Client: The target is a TfoX N-terminal domain-containing protein from Alphaproteobacteria. The site spans several strands and their neighbouring loops, and the binder is a nanobody.

Target sequence: MAIDEELSARVRDRLEGLEGLGEKKMFGGLCFLVNGHMVVAVSRRKSGEGSYLFRIGKENADAAKKLGRSEPMVHGGRKMSGFYYVDADDVSDAHFEEWISVAVENAFSLPPKA

Starting binder: EVQLVESGGGLVQPGGSLTLSCAASGSISKIAFAAWYRQAPGKKRELVAEIDPRGGLDVMDSVKGRFTISRDNAKNSVYLQMNSLRAEDTAVYYCAAMTITDDDFMYYHWGQGTLVTVSS

Here is the predicted structure of the unmutated complex.
């Protein structure tokens, strides 16, 4: 997986102006943070698949169910509540906005990291 | 706290094989994303291979077909299988990982590195 400049720019433009916004290069792509809390990570495999990994928080699992067209992140055979993969090449602009809005709201609901 | 412990480095002849291992210590934080980097003397550190939580992987072009990255979630470990080794593969190899706790806290870690020397 590598950084996709077009997908990253889309997320960066949407998050522009948020207080505490940061970016971190990650093995799976580029991670956007608010006050040290992950909002979304963006990646694209060499085979061409683009993905968003949204952190919406375990308290917002119902929002993910309502939005649909996503996969919960699985780690060690367990579903990680609060993290969802969304296909970046199939998500509509409206669904992208819903996902990122929930993720931003979640990040702001957490105590700031020092 | 979590530490990444690399092992498996050593001296090997050209054409030989090595398996590098990277294990995350502790039971609280699990490897989600991982990668192997290498740095040869006088060179910049470069990404060798990476693996995501879904098993998706990428390998740098110069080692494609020779190196394979894999993971064992039960052992909280990542591996780099290196075959058909060449002198140009001589480097310190570093494991890097993002780990996640059951409470969804995310942490980054780098190992201290393990030396691979390919020499007659």
């Amino acid at each position: 997986m590598a950084i996709d400049e077009e997908l990253s720019a889309r997320v960066r433009d949407r998050l522009e102006g948020l207080e505490g916004l940061g970016e971190k290069k990650m093995f799976g792509g580029l991670c956007f943070l608010v006050n040290g809390h992950m909002v979304v990570a963006v990646s694209r495999r060499k085979s061409g698949e683009g993905s968003y990994l949204f952190r919406i928080g375990k308290e917002n699992a119902d929002a993910a169910k309502k939005l649909g067209r996503s996969e919960p992140m699985v780690h060690g055979g367990r579903k990680m509540s609060g993290f969802y993969y969304v296909d970046a090449d199939d998500v509509s602009d409206a669904h992208f906005e819903e996902w990122i809005s929930v993720a931003v709201e979640n990040a702001f609901s957490l105590p700031p990291k020092a | 706290e979590v530490q990444l412990v690399e092992s498996g480095g050593g001296l090997v002849q050209p054409g030989g094989s090595l398996t590098l291992s990277c294990a995350a210590s502790g039971s609280i934080s699990k490897i989600a994303f991982a990668a192997w980097y290498r740095q040869a003397p006088g060179k910049k550190r470069e990404l060798v291979a990476e693996i995501d939580p879904r098993g998706g992987l990428d390998v740098m072009d110069s080692v494609k077909g020779r190196f394979t990255i894999s993971r064992d979630n039960a052992k909280n470990s990542v591996y780099l299988q290196m075959n058909s080794l060449r002198a140009e593969d001589t480097a310190v190899y570093y494991c890097a990982a993002m780990t996640i706790t059951d409470d969804d806290f995310m942490y980054y870690h780098w190992g201290q590195g393990t030396l691979v020397t390919v020499s007659s």

Consultant: Structures and binding outcomes here are computed, not measured. Numbering runs sequentially along each chain, without an antibody scheme.

Client: The first trial changes binder Phe33 to Asp and Tyr108 to Phe. Phe33, in CDR1, touches target Met1, Phe27, Gly28 and Leu53; Tyr108, in CDR3, touches target Lys24 and Met26. How does the variant bind?

Consultant: Far more weakly than the start, by prediction, with no reliable pose. Putting charge into a hydrophobic patch is a plausible cause, though the replacements aren't separated.

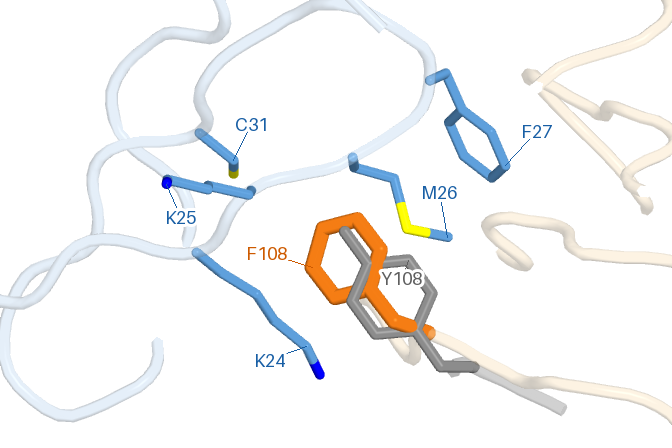
Tyr108 to Phe near target Lys24, Met26 and Phe27, with the old side chain gray, the new orange and target residues blue. Each close-up shows one of several predicted models, with close polar atoms joined by dashes; a bond that most other predictions lack is treated as absent in the text.

Client: Binder Asp104, in CDR3, touches target Phe83 and hydrogen-bonds through its backbone to target Arg55. What's the verdict on Asp104 to Tyr?

Consultant: Unfavorable: weaker predicted binding. The pose is uncertain, but a bulky ring may fit poorly here.

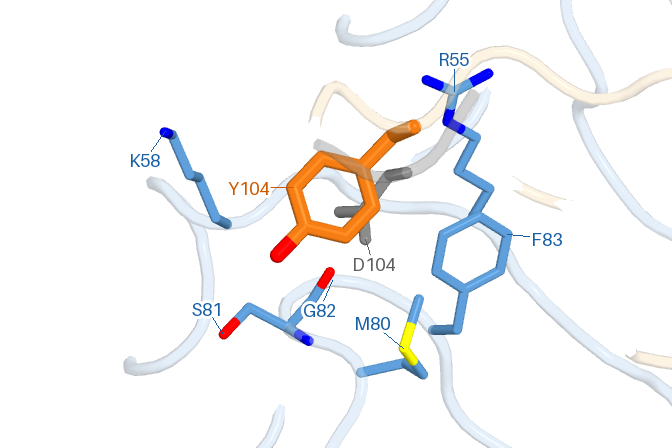
Asp104 to Tyr near target Arg55, Lys58 and Phe83.

Client: Binder Asp58, in CDR2, hydrogen-bonds to the target backbone at Met1 and Lys46; Asp102, in CDR3, salt-bridges target Arg78. Does Asp58 to Glu with Asp102 to Ser tighten or loosen the complex?

Consultant: It loosens the modelled complex, leaving no dependable pose. Longer Glu may misalign those hydrogen bonds, but either replacement could be responsible.

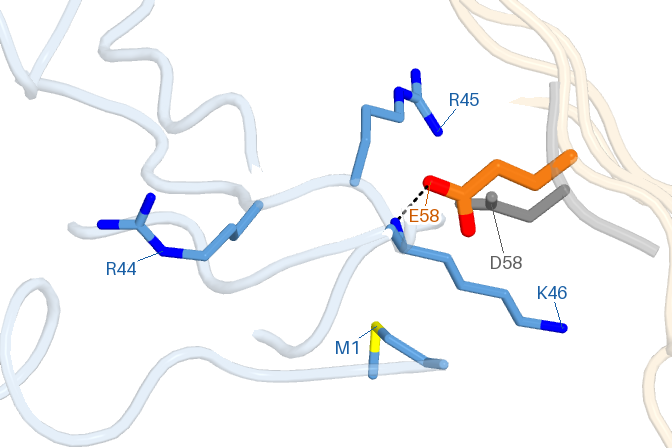
Asp58 to Glu near target Met1, Arg45 and Lys46.

Client: Binder Glu50, in CDR2, touches target Met1 and hydrogen-bonds to its backbone. What does Glu50 to Asp do to complex formation?

Consultant: Formation is predicted to be favored, making this the running best. Asp50 still touches Met1, and both it and binder Asp58 gain salt bridges to target Arg45, while binder Asp52 leaves Met1. The shorter acid apparently lets negative charges gather around the arginine.

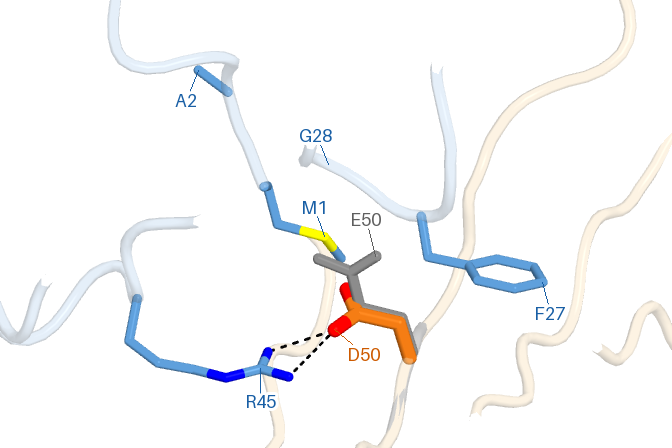
Glu50 to Asp near target Met1, Phe27 and Arg45.

Client: Binder Tyr108 now rests against target Lys24 and Phe27. Is binding up, down or flat after Tyr108 to Arg?

Consultant: Flat, in the prediction, so Tyr stays. Arg finds no lasting partner and the binder sits differently, so the contacts don't readily explain the tie.

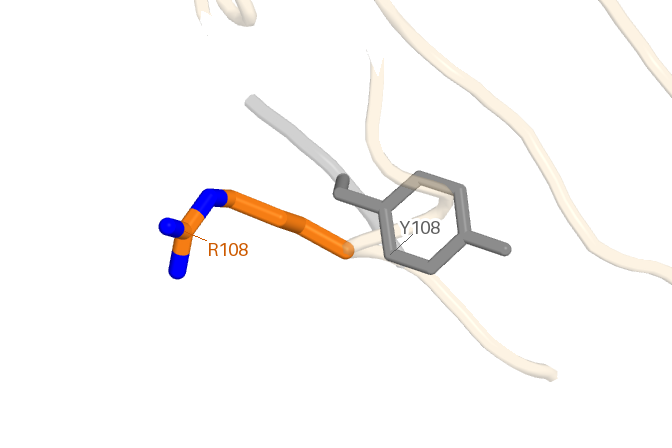
Tyr108 to Arg, with the old binder overlaid on the new pose and no target residue close enough to draw.

Client: Next come binder Arg54 to Asp and Asp58 to Glu. Arg54, in CDR2, salt-bridges target Glu71, hydrogen-bonds to Ser51 and touches Tyr85; Asp58 engages target Met1, Arg45 and Lys46. How does this variant compare?

Consultant: It is predicted to bind far more weakly than the running best, without a trustworthy pose. An acid facing Glu71 probably turns attraction into repulsion, though Glu58 may contribute.

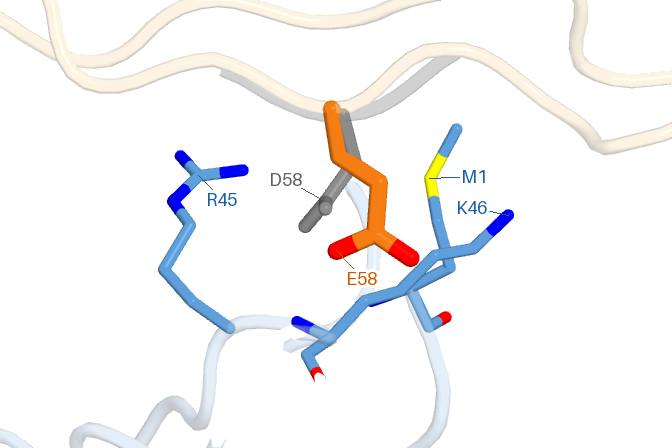
Asp58 to Glu, overlaid on the earlier pose, near target Met1, Arg45 and Lys46.

Client: Binder Asp102 pairs with target Arg78. What's the verdict on Asp102 to His?

Consultant: Indifferent: no real predicted change, and Asp stays. His makes no persistent contact, suggesting that this salt bridge is dispensable.

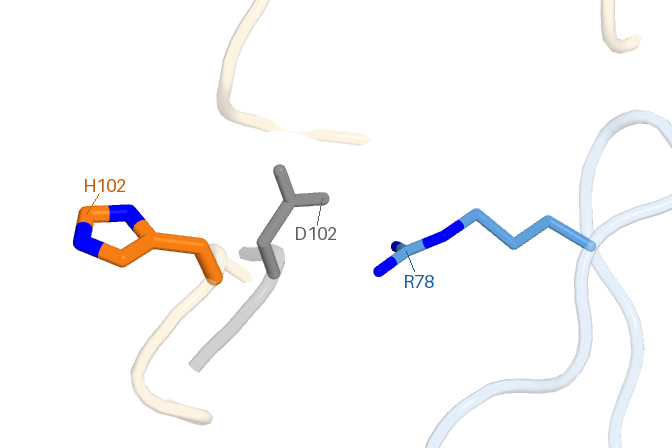
Asp102 to His near target Arg78.

Client: Binder Phe33 lies against target Phe27 and Leu53. Does Phe33 to Tyr tighten or loosen the complex?

Consultant: Neither; modelled binding is about the same, so Phe stays. Tyr keeps both contacts, touches target Met1 and hydrogen-bonds to target Tyr85, which binder Pro53 also reaches. The ring seems to matter more than the hydroxyl.

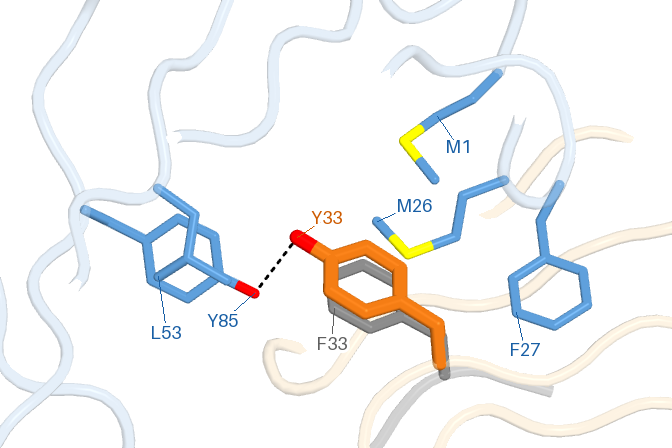
Phe33 to Tyr near target Met1, Phe27, Leu53 and Tyr85.

Client: Binder Lys30, in CDR1, touches target His75, while Arg54 meets target Ser51, Glu71 and Tyr85. What do you predict for Lys30 to Ser with Arg54 to Asp?

Consultant: Complex formation is predicted to be strongly disfavored, with no settled pose. Both trials containing Asp54 fare badly, which points to the charge reversal without isolating it.

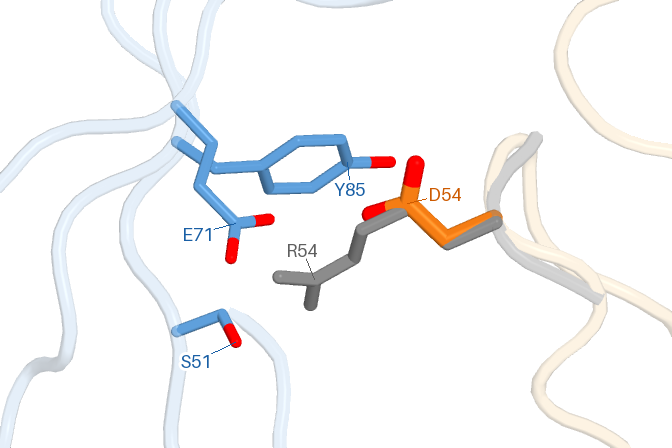
Arg54 to Asp, overlaid on the earlier pose, near target Ser51, Glu71 and Tyr85.

Client: Binder Asp52, in CDR2, salt-bridges target Arg45. Up, down or flat after Asp52 to Glu?

Consultant: Predicted binding is flat, so Asp stays. Glu keeps the bridge and adds a hydrogen bond to target Tyr85. Either acid appears to serve.

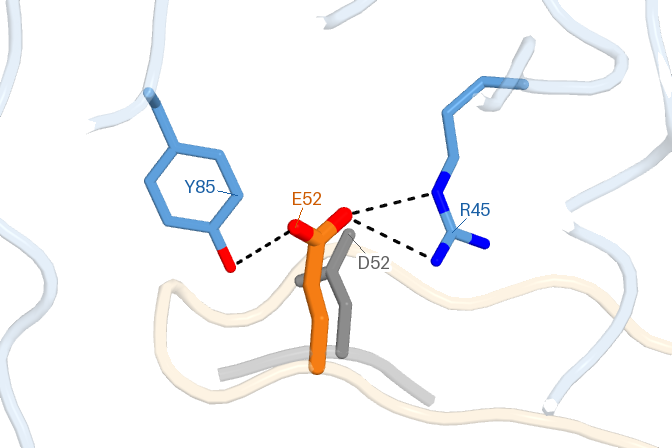
Asp52 to Glu near target Arg45 and Tyr85.

Client: Binder Asp50 meets target Met1 and Arg45, and Asp102 pairs with target Arg78. How does Asp50 to Glu with Asp102 to Gly bind?

Consultant: More weakly than the running best, as modelled. Glu50 touches target Met1 and Phe27, binder positions 50 and 58 lose their Arg45 bridges, and Gly102 has no stable partner. Position 50 is the likelier cause, given the earlier single replacements.

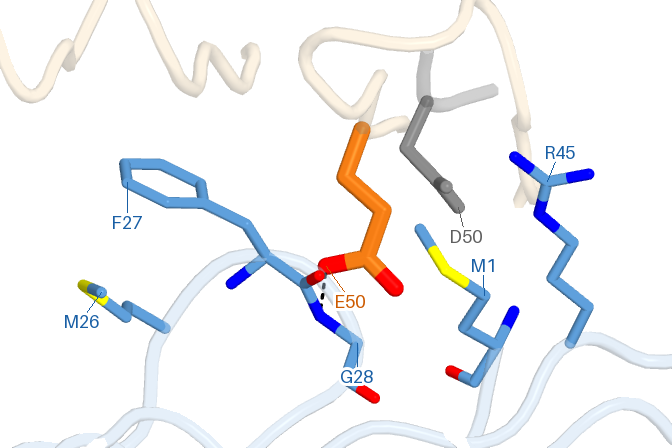
Asp50 to Glu near target Met1, Phe27 and Arg45.

Client: Binder Phe105, in CDR3, only grazes target Arg55. What's the verdict on Phe105 to Glu?

Consultant: Favorable: stronger predicted binding, so Glu105 joins the running best. It salt-bridges target Arg55 and Lys113 and hydrogen-bonds to His37, while binder Tyr107 gains contact with Lys113. An acid seems to exploit a basic patch that the ring leaves unused.

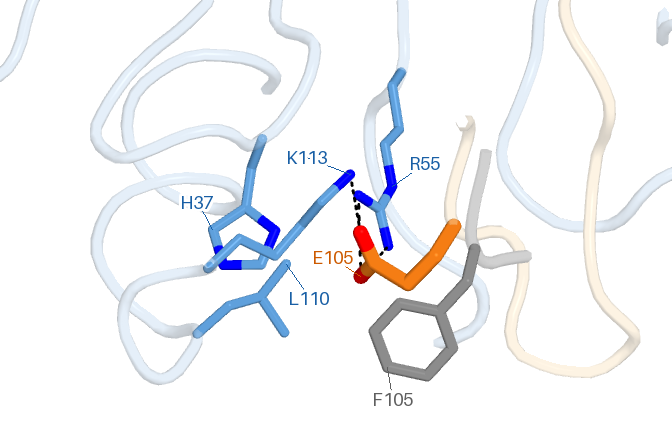
Phe105 to Glu near target His37, Arg55 and Lys113.

Client: Binder Asp104 now touches target Lys58 and Phe83, keeping its backbone bond to Arg55. Does Asp104 to Tyr tighten or loosen this complex?

Consultant: It loosens the modelled complex. Tyr keeps the backbone bond but shifts to target Met80 and Ser81; binder Ile100 loses target Phe83, and binder Ala96 loses target Phe27. The ring probably disturbs how CDR3 sits.

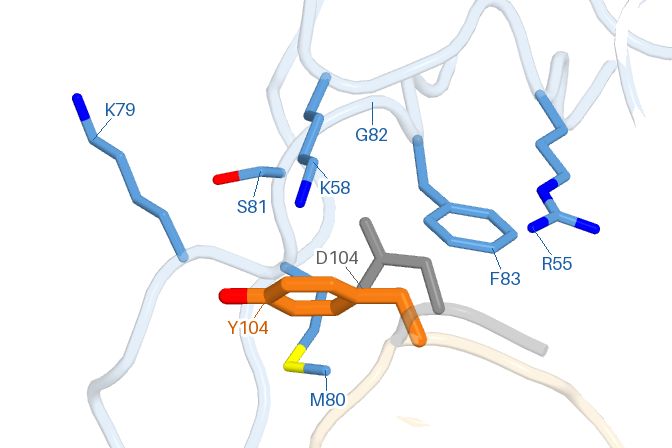
Asp104 to Tyr near target Arg55, Lys58, Met80, Ser81 and Phe83.

Client: Binder Pro53, in CDR2, leans on target Met73. How does Pro53 to Ser affect complex formation?

Consultant: It is predicted to leave formation essentially unaffected, so Pro stays. Ser keeps Met73 and hydrogen-bonds to target Tyr85, perhaps offset by binder Tyr107 losing target Lys113.

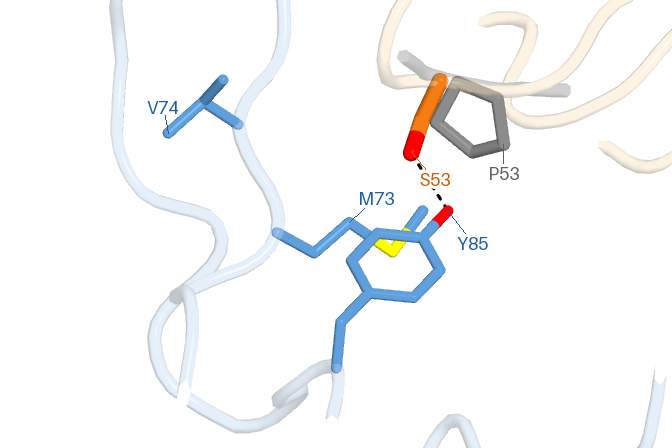
Pro53 to Ser near target Met73, Val74 and Tyr85.

Client: In CDR3, binder Met106 touches target Met38 and Phe83, with a backbone bond to Lys113; Tyr108 touches target Lys24. Up, down or flat after Met106 to Pro with Tyr108 to Phe?

Consultant: Predicted binding is up, and both enter the running best. Pro106 keeps Phe83 and the backbone bond, while Phe108 settles against target Met26 and Phe27, although binder Arg54 loses target Ser51 and binder Ala96 loses Phe27. Proline may stiffen the loop and Phe may suit the hydrophobic patch, but neither earns the credit alone.

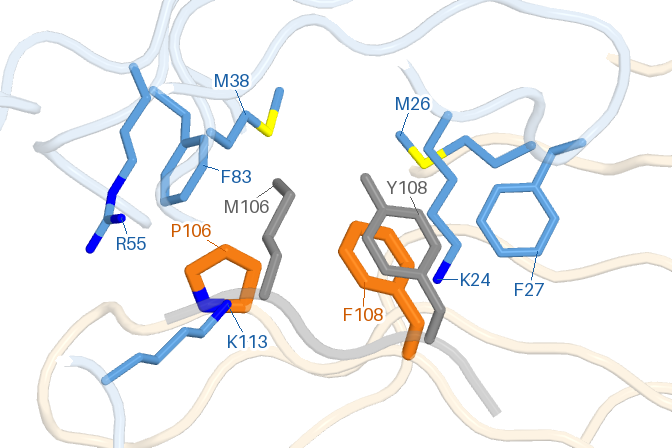
Met106 to Pro and Tyr108 to Phe near target Met26, Phe27, Met38, Phe83 and Lys113.

Client: Binder Gly56, in CDR2, makes a backbone hydrogen bond to target Arg45. How does the Gly56 to Pro variant bind?

Consultant: More weakly than the running best, by prediction. Pro makes no consistent contact, binder Asp52 loses its Arg45 bridge, and binder Val59 loses its backbone bond to target Lys46. Proline's restricted backbone likely distorts the turn.

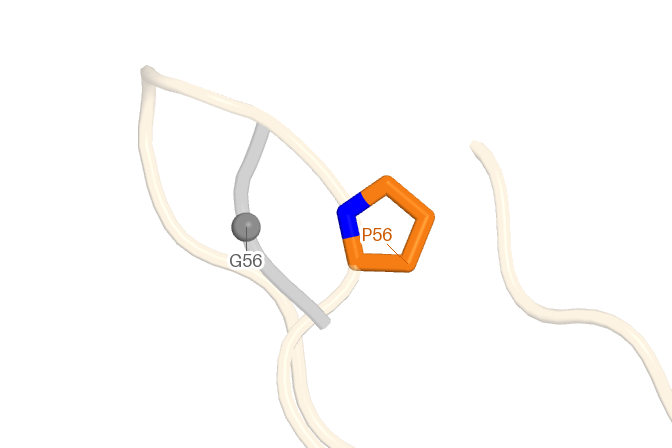
Gly56 to Pro, with the old binder overlaid on the new pose and no target residue close enough to draw.

Client: Binder Ala34, in CDR1, just brushes target Phe27. What's the verdict on Ala34 to Leu?

Consultant: Very unfavorable: much weaker predicted binding. There is no reliable pose to explain it, though Leu may crowd the nanobody's own interior.

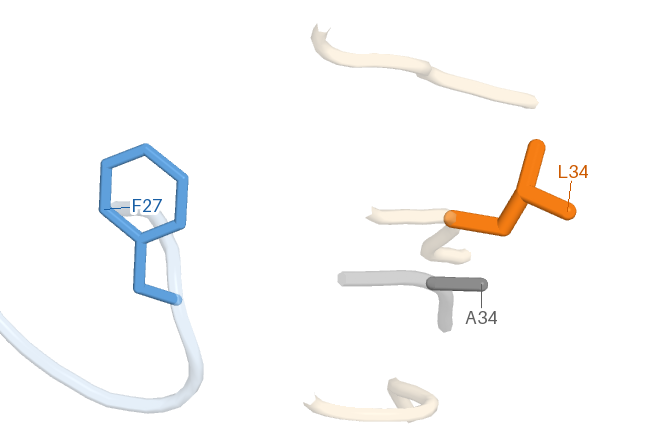
Ala34 to Leu near target Phe27.

Client: Binder Phe108 rests on target Met26 and Phe27. Does Phe108 to Val tighten or loosen the complex?

Consultant: Neither, in the model, so Phe stays. Val retains only Phe27, suggesting that a smaller hydrophobic contact suffices.

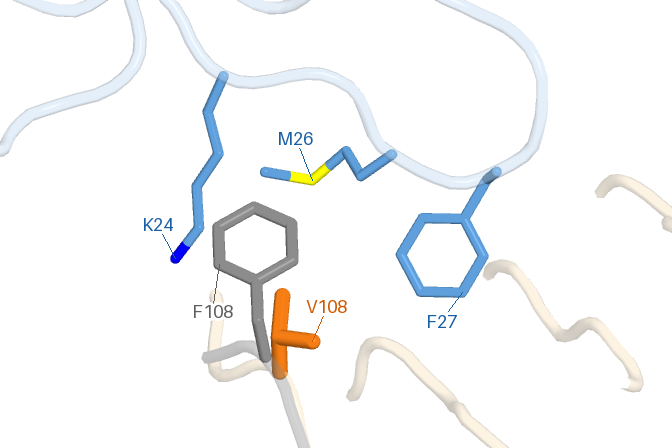
Phe108 to Val near target Lys24, Met26 and Phe27.

Client: Binder Asp58 salt-bridges target Arg45 and hydrogen-bonds to the backbone of target Met1 and Lys46. What do you predict for Asp58 to Met?

Consultant: Complex formation is predicted to be strongly disfavored. The new side chain merely lies against Met1 and Arg45, while binder Asp50 and Gly56 each lose a contact there. Hydrophobic contact apparently cannot replace the carboxylate's polar network.

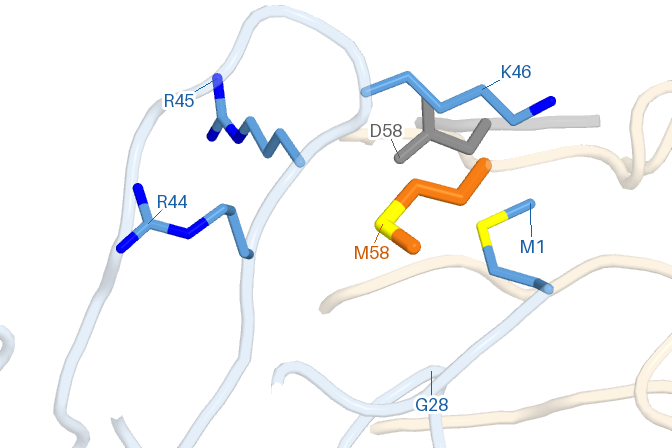
Asp58 to Met near target Met1, Arg45 and Lys46.

Client: Which design ranks highest overall?

Consultant: The one combining Glu50 to Asp, Phe105 to Glu, Met106 to Pro and Tyr108 to Phe. Its predicted binding is far better than the start's, and its interface is modelled with confidence.

Final binder: EVQLVESGGGLVQPGGSLTLSCAASGSISKIAFAAWYRQAPGKKRELVADIDPRGGLDVMDSVKGRFTISRDNAKNSVYLQMNSLRAEDTAVYYCAAMTITDDDEPYFHWGQGTLVTVSS

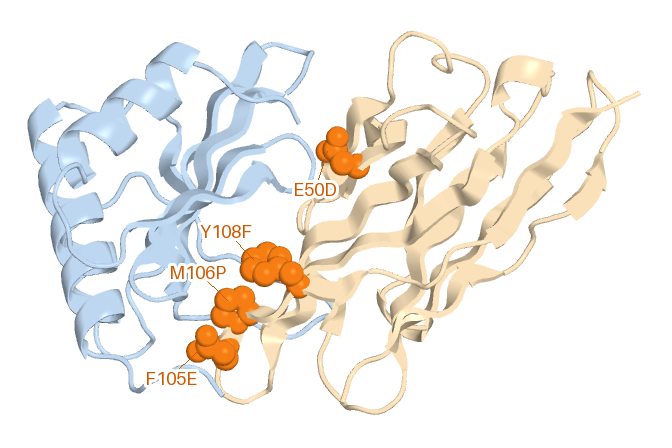
The whole final complex, with the target pale blue, the binder pale orange and side chains that differ from the start as orange spheres.

Client: So what does this target want from a binder?

Consultant: The predictions favor well-placed acids facing its basic residues: short Asp at binder positions 50 and 58 and either acid at 52 around target Arg45, plus binder Glu105 between target Arg55 and Lys113. They also favor an aromatic ring at binder position 33 against target Phe27 and Leu53, binder Arg54 opposite target Glu71, and binder Pro106 together with Phe108 or Val108, though these preferences rest partly on paired replacements.

Binder positions 53, 102 and 108 tolerate some change, and extra hydrogen bonds to target Tyr85 bring no predicted gain. On the binder, the predictions argue against bulk like Leu at 34 or Tyr at 104, Pro in place of Gly56, a hydrophobic replacement for Asp58 and, less certainly, acids at 33 or 54.